# A minibinder against a bacterial DUF1353 protein

A phenylalanine sits on a helical face of the target, a bacterial DUF1353 domain-containing protein, among aliphatic and charged neighbors. A 79-residue minibinder is modelled against this face. None of these binders has been made or assayed; structures and outcomes alike are computed.

Target sequence: MTPAGRTELPGIGVVVPLGRIKEICLAHGLSELWRKIEADPPPRPFKSDGCSLWFDAWEGTDLYPACFLHDLKYWAGRDDDDPAERLIADAELMIDVARAGEPRMAEIMFQGVRVGGHPVFRRSFSWGFGRR

Starting binder: QDKFDKAKKILKKLKDRLEDLDDDNDMTVTIDGDTLTVTITHNGNTTTVTMEVDDDDPELDFLLNVVTAAAIAIAKALQ

This is the structural model for those sequences.
């Protein structure tokens, strides 16, 4: 599996309709995520902030696809989710960035989202932001 | 506590994401005393990551250590 390039994914700040979210989830092996979204759609529309506090491209490597999928998981998060769900999403970000060719940056980004993504912060990039 | 069973489920999900790279990946996780060891075989090469864990840790702290070690091991195996 290769994450879609930036030209294949909606851009930063673009509202993504549910039909497109379904296509993206299924194309990236995220059928469980799609089932979660379908069963209880977040009330806020989805749009990605890209890599937010990180570079969307680093040393010639496009990190946006990894960040897009991570944003999607966070957007669909629920306050009553097992905290391990966020941990899994963060680990998948690390793996996705490493597969893109940036394993050292992947570790840095993982540690950053473990701290900054906690739902207690209730920010636009914290777990569950589609439901606040 | 079922934290070990939950860790195994999470590790399988991460292993499945690694296995999208090729069919020869194998990942094992062992805990011996306070030492967690993750071993990955990829393309005939073996990568090992060790980390200290405490069996008295709350579930989320335990899972954080296990998942972090696995993710680091996967990232190293992909270098």
């Amino acid at each position: 599996m290769t994450p879609a390039g930036r030209t294949e994914l909606p851009g930063i700040g673009v509202v993504v309709p549910l039909g497109r979210i379904k296509e993206i989830c299924l194309a990236h092996g995220l059928s469980e995520l799609w089932r979660k979204i379908e069963a209880d759609p977040p009330p806020r529309p989805f749009k990605s902030d890209g890599c937010s506090l990180w570079f969307d491209a680093w040393e010639g490597t496009d990190l946006y696809p990894a960040c897009f999928l991570h944003d999607l998981k966070y957007w669909a998060g629920r306050d009553d989710d097992d905290p391990a769900e966020r941990l899994i999403a963060d680990a998948e970000l690390m793996i996705d960035v490493a597969r893109a060719g940036e394993p050292r940056m992947a570790e840095i980004m993982f540690q950053g989202v473990r701290v900054g993504g906690h739902p207690v912060f209730r920010r636009s990039f914290s777990w569950g932001f589609g439901r606040r | 506590q079922d934290k070990f069973d939950k860790a195994k489920k999470i590790l399988k999900k991460l292993k499945d994401r690694l296995e999208d790279l090729d069919d020869d990946n194998d990942m094992t996780v062992t805990i011996d005393g306070d030492t967690l060891t993750v071993t990955i075989t990829h393309n005939g090469n073996t990568t090992t990551v060790t980390m200290e864990v405490d069996d008295d840790d709350p579930e989320l702290d335990f899972l954080l250590n296990v998942v972090t070690a696995a993710a680091i091991a996967i990232a190293k195996a992909l270098q």

Each candidate adds binder mutations to the baseline, the best design so far, and only an improvement is carried forward.

## The two binder helices

Should we expect L64V, V67F and T68L to leave binding intact, or change it? In helix 2, Val67 rests on target Leu87, Thr68 meets target Phe110, and Leu64 grazes both and target Arg114. Predicted binding changes for the worse. No reliable pose emerges, though a ring at 67 may crowd the interface.

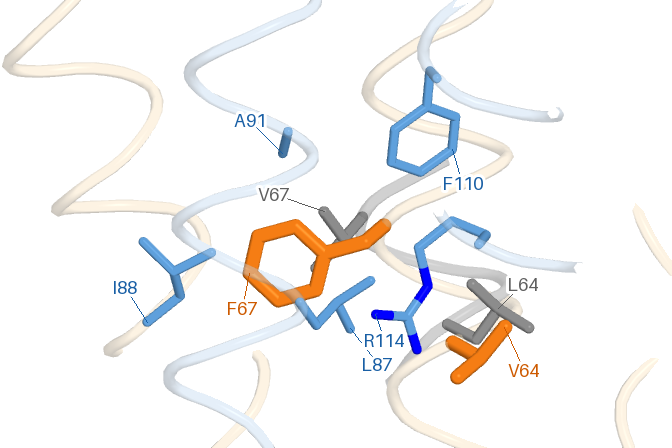
V67F and L64V near target Leu87, Phe110 and Arg114, with old side chains gray, new ones orange and target residues blue. Dashes in these pictures mark polar contacts in a single prediction; a bond that most other predictions lack is treated as absent in the text.

Does the candidate with R17S, L21Y and V67L gain or lose affinity? Arg17, in helix 1, pairs with target Asp96 and lies across target Glu92 and Ile95; loop residue Leu21 touches target Arg99, and Val67 target Leu87. It loses predicted affinity. Its placement is uncertain, but serine cannot replace arginine's reach or charge.

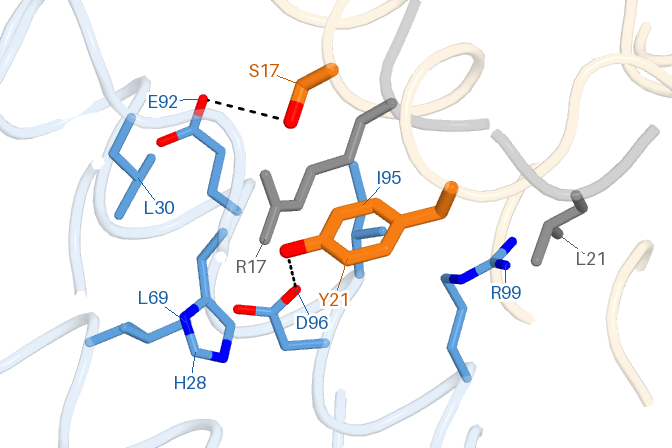
R17S and L21Y near target Glu92, Ile95, Asp96 and Arg99.

What is the binding outcome of L64E and I72T? Both old helix 2 residues make only glancing contact, Leu64 with target Leu87, Phe110 and Arg114, and Ile72 with target Met94 and Glu107. The prediction is a large improvement, and both mutations enter the baseline. Glu64 forms a salt bridge with target Arg114, while Thr72 skims target Glu107 and binder Ala75 settles against it. The charge pair is a plausible cause, although neither mutation is tested alone.

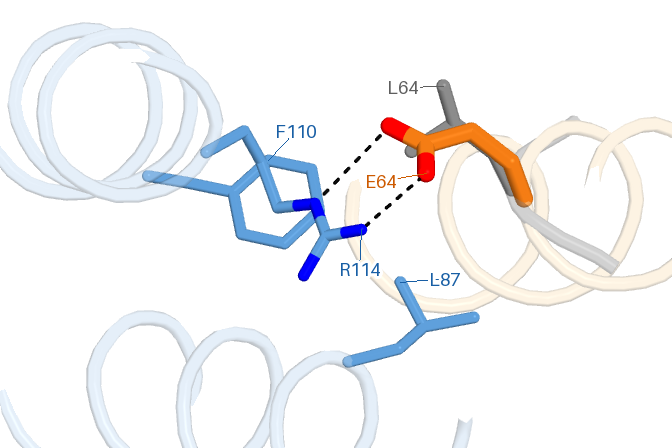
L64E beside target Leu87, Phe110 and Arg114.

## The binder loops and neighboring helices

If you try K6L, L21Y and I74G, what would you anticipate? Lys6, in helix 1, pairs with target Asp82, Leu21 meets target Arg99, and Ile74, in helix 2, covers target Ile95. A steep decline is predicted. The binder finds no convincing position, perhaps because it gives up both a charge pair and nonpolar packing.

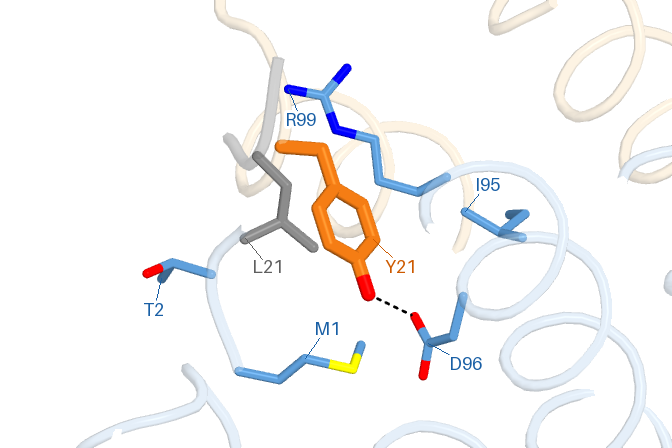
L21Y near target Ile95, Asp96 and Arg99.

Do L21Q and E64Y raise, lower or preserve binding? Leu21 leans on target Arg99, and Glu64 pairs with target Arg114. They preserve modelled binding, so the baseline stays. Gln21 only brushes target Arg99, while Tyr64 lies against target Phe110, suggesting that aromatic packing can replace the salt bridge.

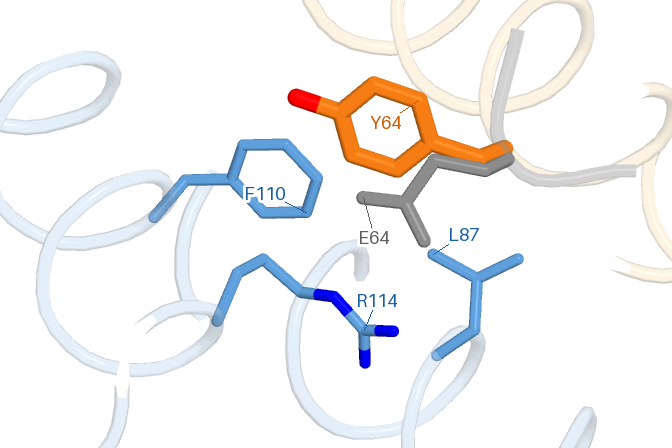
E64Y beside target Leu87, Phe110 and Arg114.

Do L14P and L21F sacrifice binding strength? Leu14, in helix 1, sits on target Ala91 and Ile95, and Leu21 on target Arg99. Yes, predicted strength falls sharply. No dependable complex forms in the model; proline, lacking a backbone NH, probably disrupts the helix.

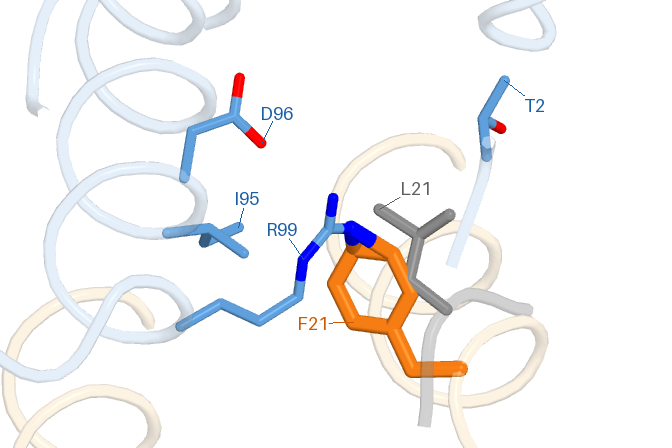
L21F near target Ile95, Asp96 and Arg99.

Will K6N and Q79W leave binding intact, or change it? Lys6 pairs with target Asp82, and the terminal Gln79 touches target Pro103 and Arg104. Computed binding becomes much worse. Asn6 holds no lasting contact, Trp79 keeps only target Pro103, and binder Ala75 leaves target Glu107. Weakening both ends of the interface may explain the loss.

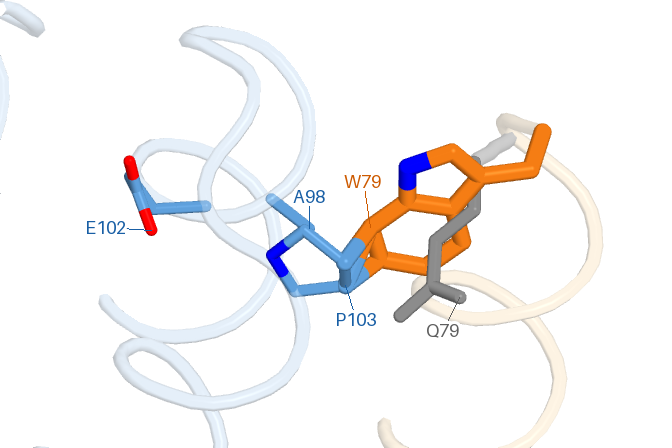
Q79W near target Ala98, Glu102 and Pro103, with the old binder laid onto the new pose.

Is affinity gained or lost with E64F and Q79I? Glu64 pairs with target Arg114, and Gln79 meets target Pro103 and Arg104. Predicted affinity is lost. Phe64 rests on target Leu87 and Phe110, while Ile79 retains only target Pro103. Since a ring at 64 can be tolerated, suspicion falls on Q79I.

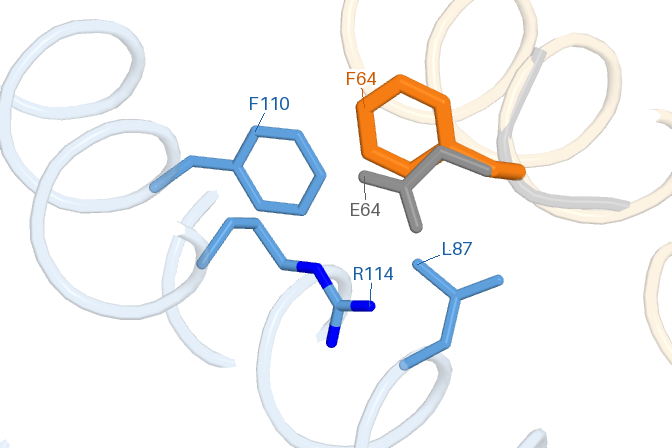
E64F beside target Leu87, Phe110 and Arg114.

What happens to binding with L60K and V67M? In helix 2, Leu60 covers target Pro83 and Val67 target Leu87. A large reduction is predicted. Met67 reaches target Leu87, Ile88 and Ala91, but Lys60 has no stable partner and binder Leu14 loses target Ile95. The added contacts apparently cannot repay the lost nonpolar packing.

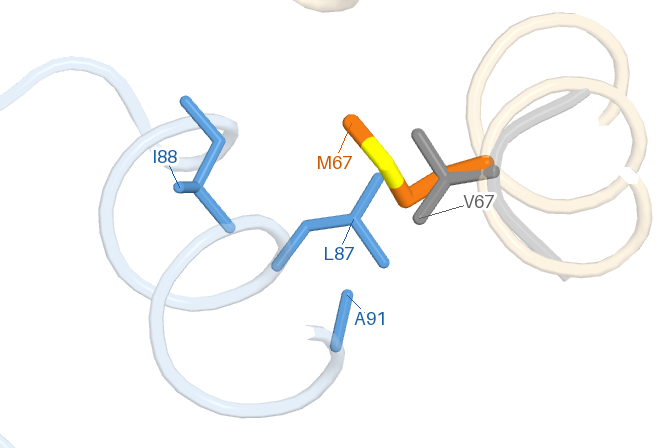
V67M against target Leu87, Ile88 and Ala91.

## Around target Ile95 and Phe110

What would you anticipate from R17T and T72N? Arg17 pairs with target Asp96 and lies along target Glu92 and Ile95; Thr72 skims target Glu107. Modelled binding declines steeply. Thr17 touches target Ile95 and makes a backbone hydrogen bond with target Arg99, while Asn72 stays marginal. The missing salt bridge is the likeliest cost.

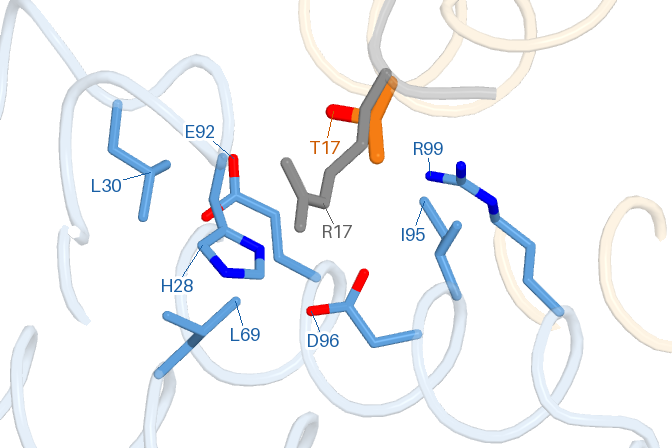
R17T near target Glu92, Ile95, Asp96 and Arg99.

Do L21I, E64K and T68K raise, lower or preserve binding? The old residues meet target Arg99, Arg114 and Phe110, respectively. They greatly lower predicted binding. The pose is unresolved, but two new positive charges near target Arg114 could be repelled.

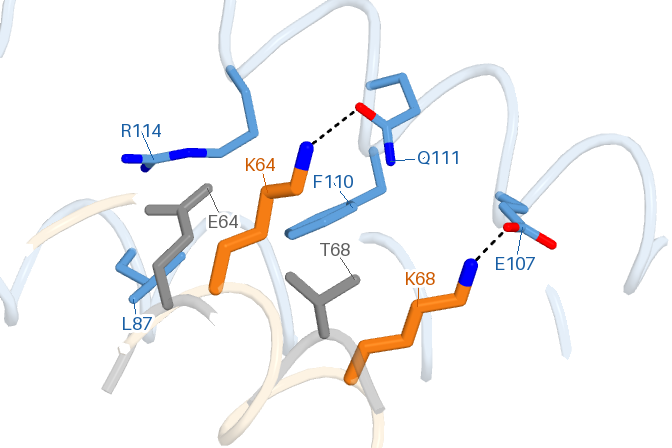
E64K and T68K near target Glu107, Phe110 and Arg114.

Is binding strength sacrificed by D22Y, T68F and L78W? Loop residue Asp22 has no regular partner, Thr68 touches target Phe110, and Leu78, late in helix 2, target Ala98. Yes, computed strength drops. Tyr22 hydrogen-bonds to target Arg99, Phe68 spreads over target Glu107, Phe110 and Gln111, and Trp78 keeps target Ala98. Binder Ala75 loses target Glu107, but the contacts do not clearly explain the result.

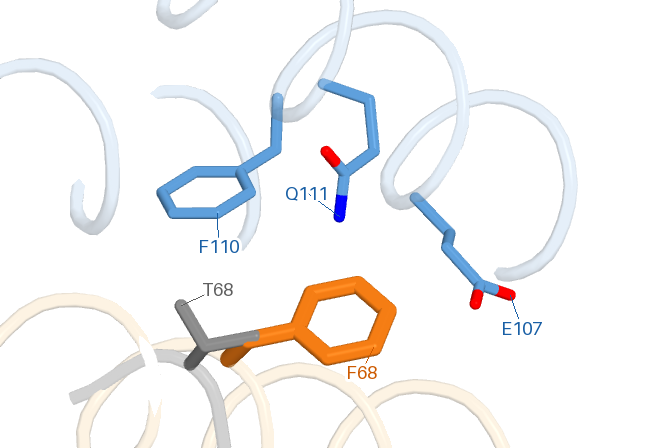
T68F beside target Glu107, Phe110 and Gln111.

Should L14Y, L18V and D22E leave binding intact, or change it? Leu14 sits on target Ala91 and Ile95, Leu18 grazes target Arg99 from helix 1, and Asp22 has no lasting contact. Predicted binding becomes far worse. There is no trustworthy pose; tyrosine may be too large for the space at 14.

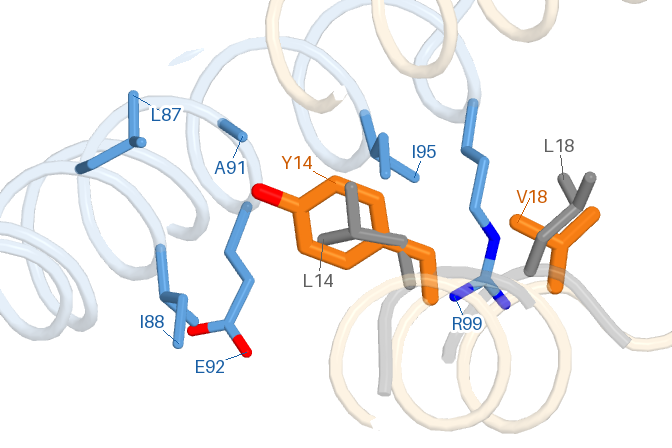
L14Y and L18V near target Ala91, Ile95 and Arg99.

Does the candidate with L21I, H42T and E64L gain or lose affinity? Leu21 touches target Arg99, Glu64 pairs with target Arg114, and His42, in strand 2, has no consistent partner. It loses much of its predicted affinity. Ile21 keeps its contact and Thr42 gains none, but Leu64 only skims the target. Position 64 now offers neither a charge pair nor a ring, which probably contributes.

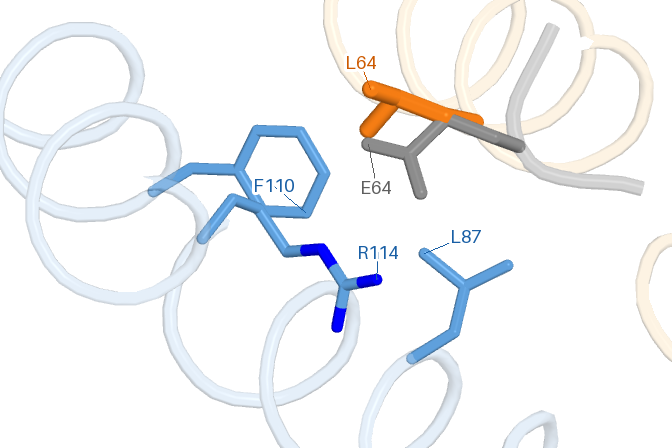
E64L beside target Leu87, Phe110 and Arg114.

What is the outcome of K13Y, T68W and L78E? Lys13, in helix 1, pairs with target Glu32, Thr68 meets target Phe110, and Leu78 target Ala98. A large reduction in binding is computed. Without a settled pose, the lost salt bridge, bulk at 68 and charge on a nonpolar contact are all possible causes.

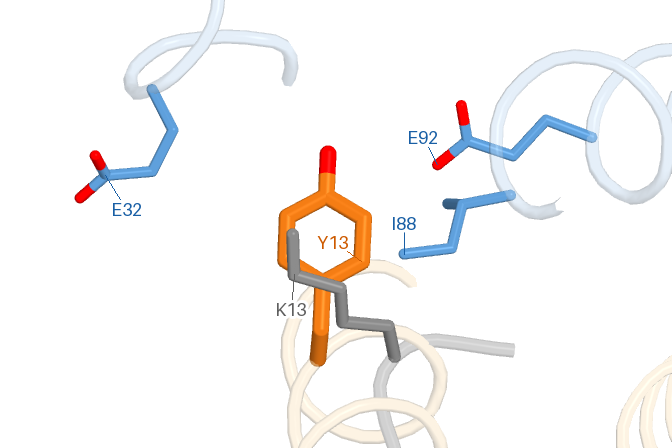
K13Y near target Glu32, Ile88 and Glu92.

If you try R17M, V67E and A71M, what would you expect? Arg17 pairs with target Asp96, Val67 rests on target Leu87, and Ala71, a turn along helix 2, brushes target Met94. A severe decline is predicted. Placement is unreliable, plausibly because one charge pair disappears while a new charge faces a leucine.

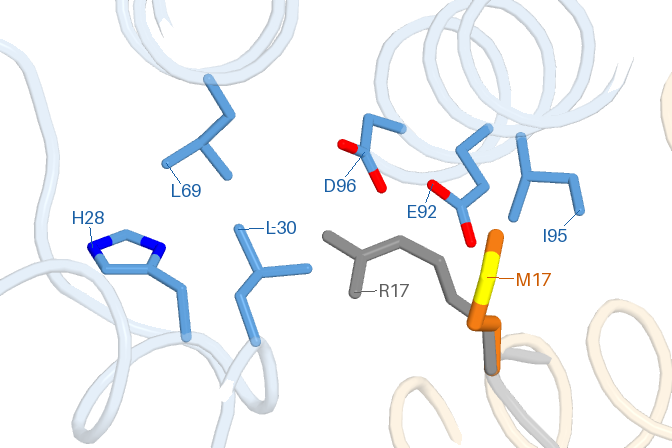
R17M near target Glu92, Ile95 and Asp96, with the candidate laid onto the earlier design's pose.

Do L21G and E64F raise, lower or preserve binding? Leu21 leans on target Arg99, and Glu64 pairs with target Arg114. They preserve predicted binding, and the baseline stays. Gly21 makes no lasting contact, Phe64 meets target Phe110, and binder Ala71 and Ala75 settle on target Ala91 and Met94. A ring again seems to replace the salt bridge, and Leu21 looks dispensable.

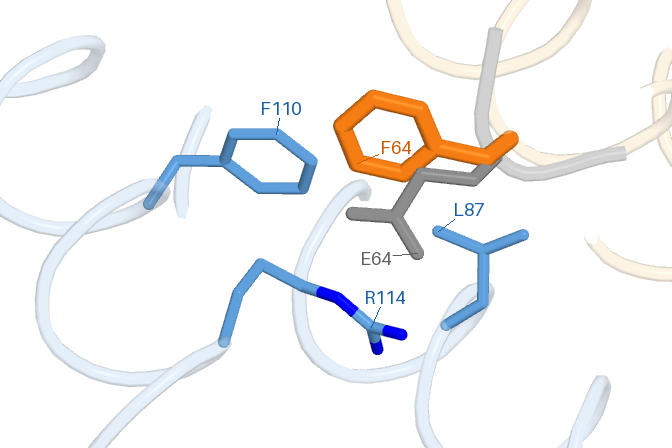
E64F beside target Leu87, Phe110 and Arg114.

Do L21G, E64Y and T68I sacrifice binding strength? The old residues meet target Arg99, Arg114 and Phe110, respectively. No, predicted strength improves, and all three enter the baseline. Binder Tyr64, Val67 and Ile68 gather on target Phe110, and Tyr64 hydrogen-bonds to target Gln111. Gly21 hardly reaches target Arg99, but binder Asp20 gains a backbone hydrogen bond to it and Asp22 a salt bridge. Isoleucine may complete a nonpolar cluster while glycine lets the loop adjust, though no mutation is isolated.

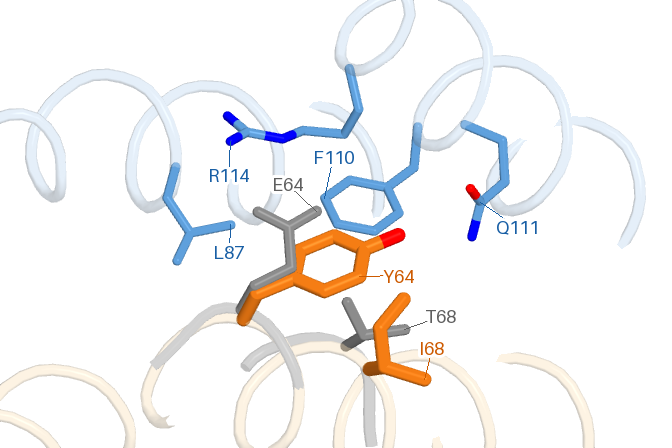
E64Y and T68I beside target Leu87, Phe110, Gln111 and Arg114.

## The whole interface

The best design carries L21G, L64Y, T68I and I72T relative to the start. Its interface is confidently modelled, and it is predicted to bind far better.

Final binder: QDKFDKAKKILKKLKDRLEDGDDDNDMTVTIDGDTLTVTITHNGNTTTVTMEVDDDDPELDFLYNVVIAAATAIAKALQ

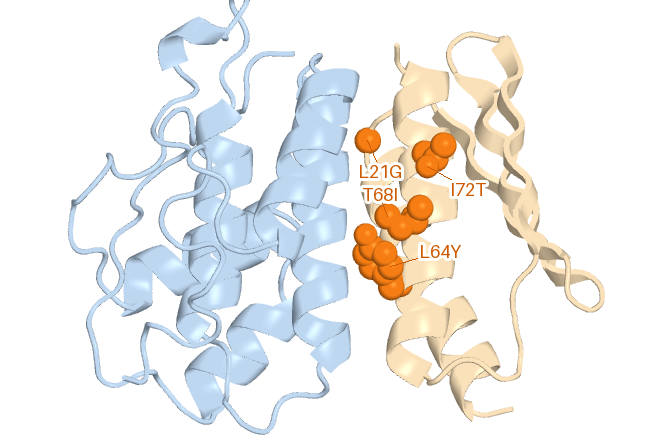
The final complex, with the target pale blue, the binder pale orange and side chains that differ from the start as orange spheres.

The predictions favor a nonpolar center edged with charge pairs, although combined mutations make each position's role an inference. Binder Leu14, Leu60, Val67, Ile74 and Leu78 cover the target's strip from Pro83 through Leu87 and Ile95 to Ala98. Around it, binder Lys6, Lys13 and Arg17 supply positive partners for target Asp82, Glu32 and Asp96.

At binder position 64, the predictions favor glutamate facing target Arg114 or a ring against target Phe110, with Tyr64 plus Ile68 in the best design. Near target Arg99, they accommodate glycine at 21 between two aspartates. They disfavor candidates that remove the edge charges, replace Gln79, put proline or glycine into the contacting helices, or add charges or large rings at 67, 68 and 78.